The site examined on the small ribosomal subunit protein bS6c from Phaeocystis posed a problem of mixed chemistry. Exposed leucine, valine and methionine side chains lay among glutamines, glutamates and lysines, so a binder had to cover nonpolar surface without stranding the polar groups around it. All structures were computed, and every outcome reflects a prediction about the interface rather than a measurement.

Target sequence: MRKELELYEIILLLDPNLIDNEVNNKIEFYQEFLMGKGSKVMVQNQGRKGLSYAIKKFEAANFIQIVFLGNGKLINLLNSTIRRDERVLRHIVTKLNKTF

Starting binder, a 75-residue miniprotein: MDFEEIKKEFGFKDLEEDIIIAVAFNMRVYEKNPAEKVEERIEDIRKSKNYSEESKEKIIKMLEKVKKVLEKLEQ

Folding the sequences together gives this model.
Amino acid sequence: MRKELELYEIILLLDPNLIDNEVNNKIEFYQEFLMGKGSKVMVQNQGRKGLSYAIKKFEAANFIQIVFLGNGKLINLLNSTIRRDERVLRHIVTKLNKTF
Amino acid sequence: MDFEEIKKEFGFKDLEEDIIIAVAFNMRVYEKNPAEKVEERIEDIRKSKNYSEESKEKIIKMLEKVKKVLEKLEQ
């Protein structure tokens, strides 16, 4: 199982009304959450961006990138955690290829 | 440079180091001053009250590698 880790990216779209400290707290939460599960992970703040269409009536979001090593079990756990977080408007999971 | 060329340049052999490369590629596209942004992140980590010292060391070590890759890509 642990030998079958793959590289994943998750983009979180956070509530645009979060102030900088609150965004940073979310970054720290997901960083520690994944590290606590034994994952190698980096979390980046991509900044506040406008949306092409509204999501839950918001026209902007704070974009957070999470790049980590995981498997299906960790993805399911992370998805469950994200679904309980009301400040996350949407999330997108992508398995990354090694050829960019 | 692609993933394999960077891995050879820096002697990266582990899947964990693929995270470094992926982050560097993303920041290069997304950030105007990626290396400066990485240094800001490192200082934020050093000042954080929410990370253990062990976690800080791990995160900073990865960020320093990202910075080195970014500096190479900017040459």

The starting design served as the first lead and met the target mainly through helices 2 and 4. All replacements were made in the binder.

The first design carried Phe3Asn in helix 1, where the phenylalanine had rested against target Lys98 and Phe100. It scored below the current lead. Asparagine only grazed Lys98, and contacts elsewhere disappeared, including the salt bridge from binder Asp18 to that lysine. A small polar group was probably a poor substitute for the ring against the target's C-terminal tail.

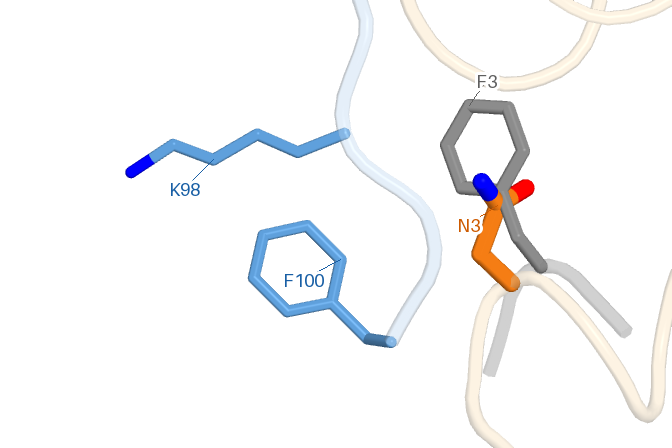
Phe3Asn beside target Lys98 and Phe100, with the old side chain gray, the new one orange and target residues blue. The close-ups each come from a single predicted structure, whose polar contacts are dashed; the text goes by what most predictions agree on, which may be fewer bonds.

Asn26Val replaced a helix 2 residue that hydrogen-bonded to target Gln46 and lay against Gln65. The design scored far below the current lead and could not be placed confidently on the target. Valine cannot hydrogen-bond through its side chain, which likely made it unsuitable among these glutamines.

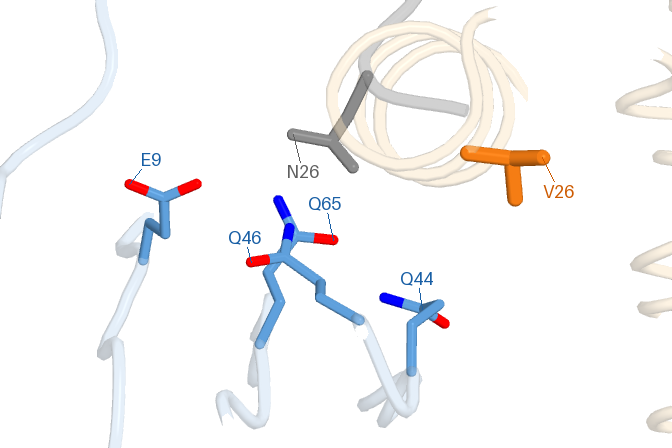
Asn26Val overlaid on the earlier pose, near target Gln44, Gln46 and Gln65.

Glu16Lys reversed a charge in helix 2, where the glutamate had touched target Lys40 and Leu69. This design fell far below the current lead, with no reliable binding mode. Repulsion from Lys40 was a plausible cause, although the glutamate had shown no salt bridge to it.

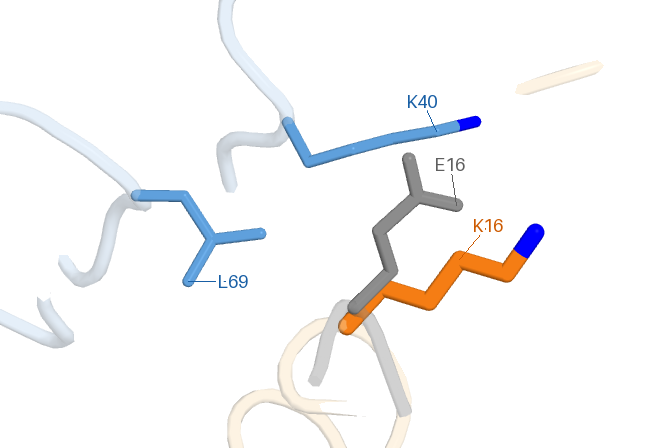
Glu16Lys with target Lys40 and Leu69.

Asn26Ala + Tyr51His altered both the hydrogen-bond partner of target Gln46 and a loop tyrosine lying across target Glu28, Gln31 and Glu32. The pair scored far below the current lead, and its placement was uncertain. Losing the amide, shrinking the ring, or both could have been responsible.

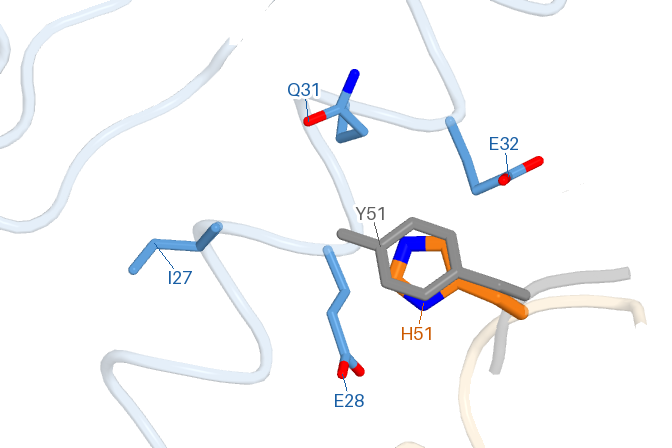
Tyr51His overlaid on the earlier pose, near target Glu28, Gln31 and Glu32.

In helix 4, Met62Tyr changed one of several side chains gathered around target Met42. The result was far below the current lead, and no dependable pose emerged. A rigid ring may not have fitted where flexible methionine had.

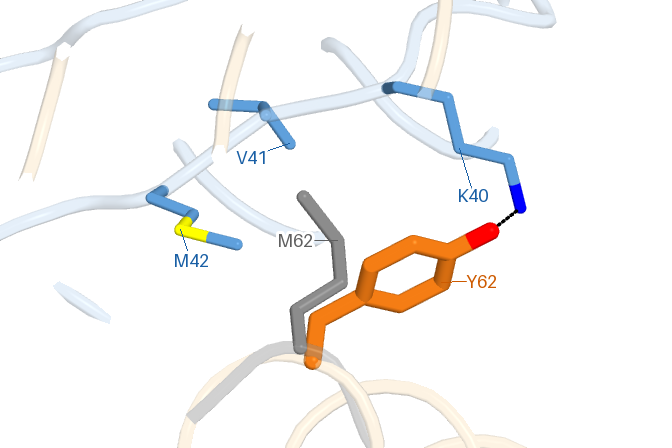
Met62Tyr with target Lys40, Val41 and Met42.

Asp18Glu + Ser48Arg involved two polar contacts: the helix 2 aspartate formed a salt bridge with target Lys98, and the loop serine hydrogen-bonded to target Glu28. The design scored far below the current lead and lacked a credible pose. Both new side chains suited their partners in charge, so their extra length may have been the difficulty.

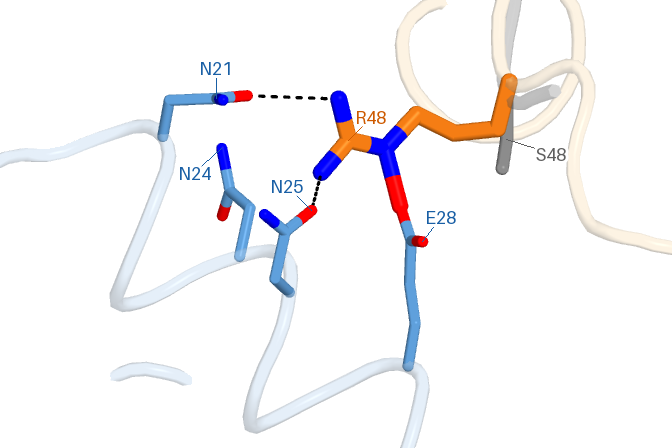
Ser48Arg with target Asn24, Asn25 and Glu28.

Phe25Tyr + Ile59Val modified a helix 2 ring touching target Phe100 and a helix 4 residue touching target Gln31 and Met35. This combination came in below the current lead. Valine kept both neighbors and binder Asn50 gained a hydrogen bond to target Asn25, but the tyrosine made no lasting contact. Loss of the ring pairing was a likely cost, though neither replacement was tested alone.

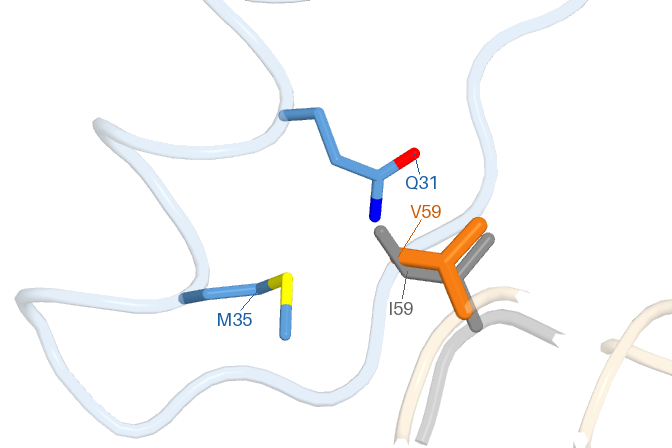
Ile59Val with target Gln31 and Met35.

Ile19Val shortened a central helix 2 residue surrounded by target Leu7, Lys40, Met42, Val67, Phe68 and Leu69. The design scored above the current lead and took its place. Valine retained all these neighbors, and binder Met62 now also reached Lys40. The smaller branched side chain may have let the binder settle more snugly against the strands.

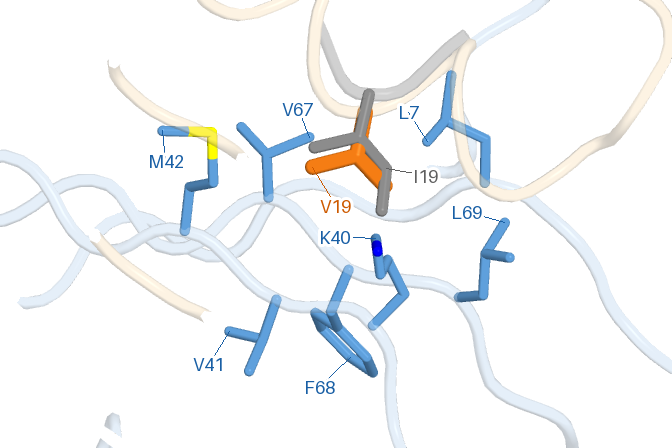
Ile19Val amid target Leu7, Lys40, Met42, Val67, Phe68 and Leu69.

Lys72Tyr changed a helix 4 position with no persistent target contact. It scored above the current lead and was carried forward with Val19. The tyrosine also stayed clear of the target, while binder Phe3 lost touch with target Phe100 and binder Glu16 with target Leu69. The contacts did not explain the gain.

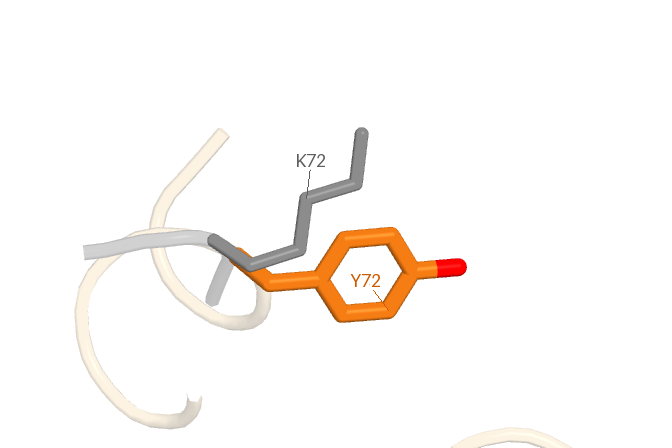
Lys72Tyr, with no target residue close enough to be drawn.

Phe3Met was made where the ring now lay against target Leu7 and Lys98. The design scored below the current lead. Methionine touched Lys98 and Phe100 but not Leu7. Binder Phe25 regained target Phe100, while binder Asp18 no longer packed against Lys98. Together with the asparagine result, this suggested that position 3 needed the shape of a ring as well as nonpolar character.

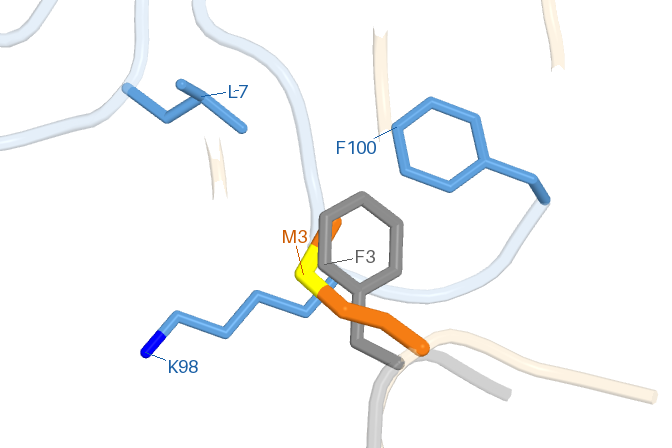
Phe3Met with target Leu7, Lys98 and Phe100.

Ile20Tyr + Tyr51Lys replaced a helix 2 residue that only brushed target Met42, along with the ring covering target Glu28, Gln31 and Glu32. The design landed far below the current lead, without a trustworthy pose. Lysine's charge might have suited the glutamates, but it offered no flat packing surface; added bulk at position 20 was an equally possible cause.

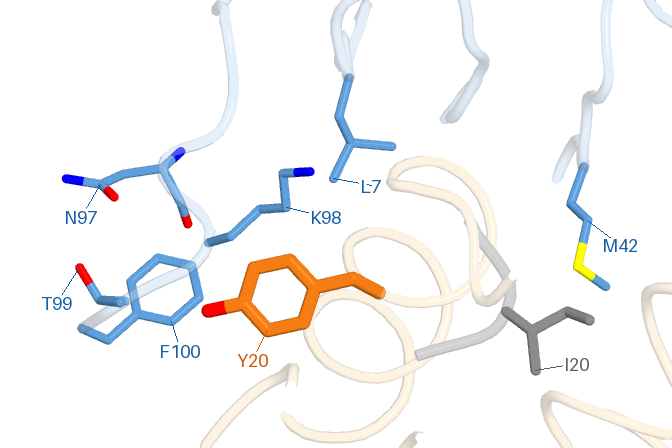
Ile20Tyr overlaid on the earlier pose, near target Leu7, Met42 and Phe100.

Ile20Glu + Asn26Leu changed the same marginal neighbor of target Met42 and the asparagine bonded to target Gln46. It too scored far below the current lead, and its position on the target was unresolved. Leucine approximates asparagine in size but lacks the amide, consistent with a need for that hydrogen bond, although the new charge at position 20 could also have interfered.

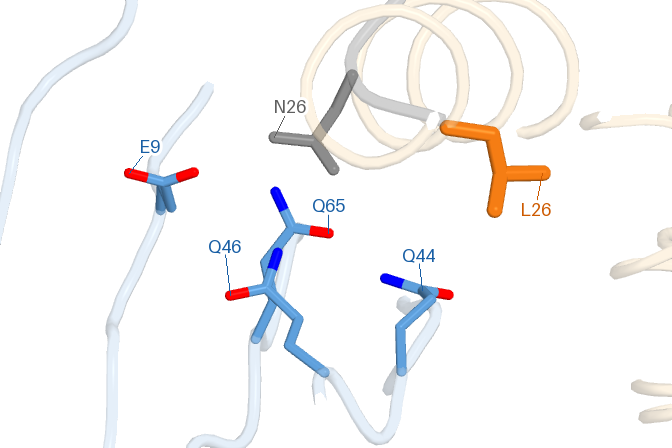
Asn26Leu overlaid on the earlier pose, near target Gln44, Gln46 and Gln65.

Lys58Glu + Leu63Trp altered helix 4, where the lysine touched target Met35 and the leucine touched target Met42. The design scored above the current lead and succeeded it. Glutamate stayed against Met35 and added a salt bridge to target Lys40, while tryptophan spanned target Met42 and Gln44. Binder Met27 took over from binder Val23 as a neighbor of Gln44. Charge pairing and broader packing could each have contributed.

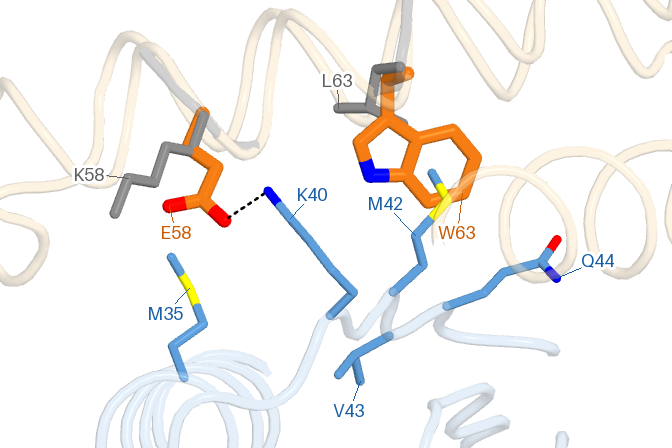
Lys58Glu + Leu63Trp with target Met35, Lys40, Met42 and Gln44.

Ser55Asn enlarged a helix 4 residue that hydrogen-bonded to target Glu32. This design scored about level with the current lead and was not retained. Asparagine preserved the bond and touched target Met35, and binder Asn26 regained target Gln65. Either small polar residue apparently served here.

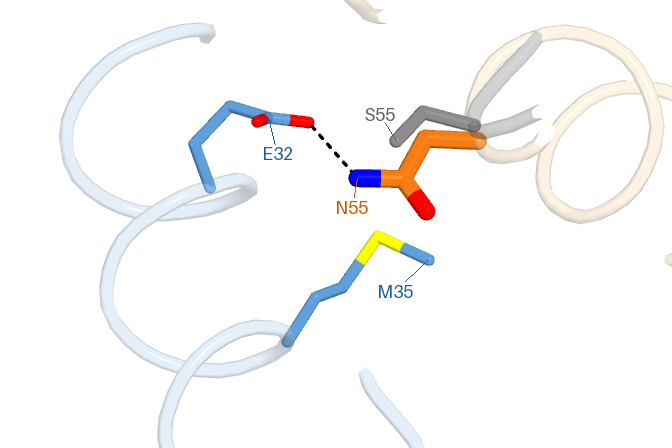
Ser55Asn with target Glu32 and Met35.

Asn26Tyr + Ser48Pro replaced the hydrogen-bond partners of target Gln46 and Glu28, respectively. The design scored far below the current lead. The binder adopted a different pose, in which tyrosine merely skimmed target Met42 and proline had no stable contact. The two lost bonds may have helped fix the original orientation.

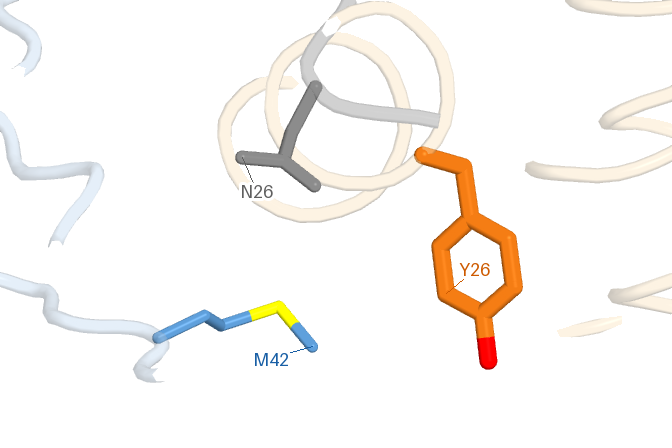
Asn26Tyr near target Met42, with the old binder overlaid on the new pose.

Phe3Leu + Trp63Leu exchanged the ring against target Leu7 and Lys98 and the ring against target Met42 and Gln44. The outcome was far below the current lead. Leu3 touched Lys98 and Phe100 but not Leu7, Leu63 reached only Met42, and binder Asp18 lost its salt bridge to Lys98. Binder Val23 again replaced binder Met27 beside Gln44. Reduced aromatic packing at either site could have accounted for the drop.

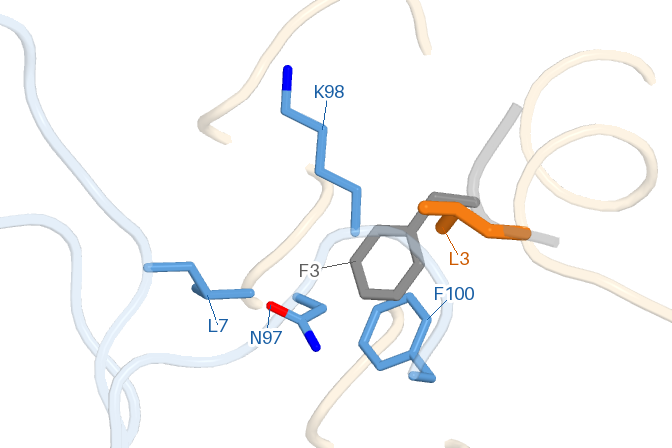
Phe3Leu with target Leu7, Lys98 and Phe100.

Asn33Ile + Arg41Asn changed a loop residue with no regular target contact and a helix 3 arginine that hydrogen-bonded to the backbone of target Val43. The design scored above the current lead and replaced it. Isoleucine only grazed target Gln44, Asn41 made no sustained contact, and binder Lys37 lost a hydrogen bond to the backbone of target Asn45. However, binder Asn26 gained a hydrogen bond to Gln44 and contact with target Gln65, and binder Glu31 reached target Gln46. The benefit was probably indirect, through a closer fit of helix 2 to the glutamines.

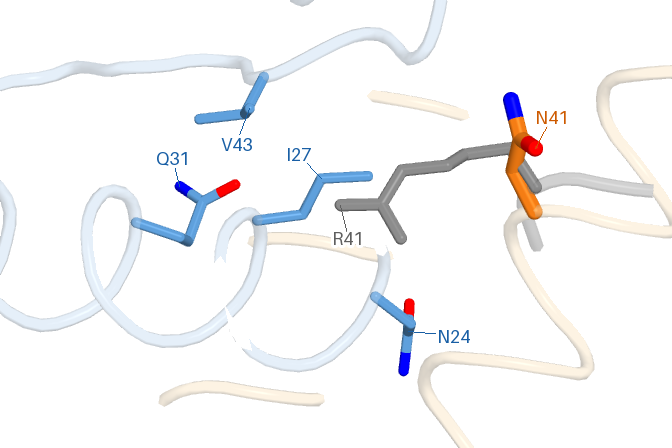
Arg41Asn with target Ile27, Gln31 and Val43.

That design was the best overall, combining Ile19Val + Asn33Ile + Arg41Asn + Lys58Glu + Leu63Trp + Lys72Tyr. It scored far above the starting design, and its interface was predicted with confidence.

Final binder sequence: MDFEEIKKEFGFKDLEEDVIIAVAFNMRVYEKIPAEKVEENIEDIRKSKNYSEESKEEIIKMWEKVKKVLEYLEQ

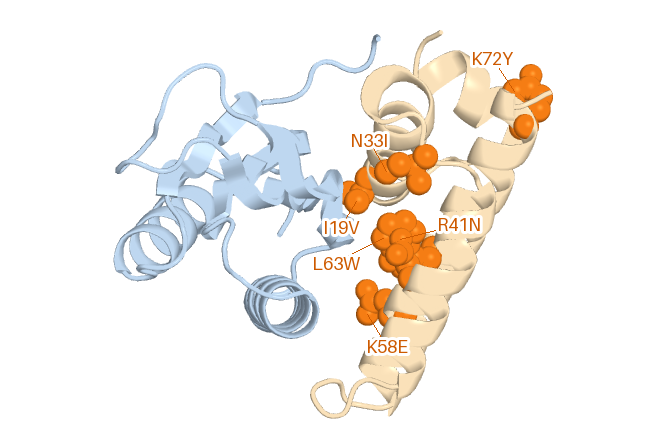
The final complex, with the target pale blue, the binder pale orange and side chains differing from the start as orange spheres.

The predictions favored a nonpolar center fitted closely to the target's strands: compact Val19 against target Val67, Phe68 and Leu69, with binder Val23, Met62, Trp63 and Val66 around target Met42. Aromatic residues were favored at the edges, most clearly binder Phe3 against target Leu7, Lys98 and Phe100. Evidence for binder Phe25 beside target Phe100, Tyr51 across the target helix and Trp63 itself came only from paired replacements.

Around that center, the models favored specific polar partners. These were binder Asn26 for target Gln44 and Gln46, acidic binder residues at 16 and 58 near target Lys40, binder Asp18 for target Lys98, and binder Ser48 for target Glu28. Position 55 accepted either serine or asparagine. On this evidence, the changes to avoid were removing the amide at 26 or the ring at 3, placing lysine at 16, and substituting tyrosine for the flexible methionine at 62.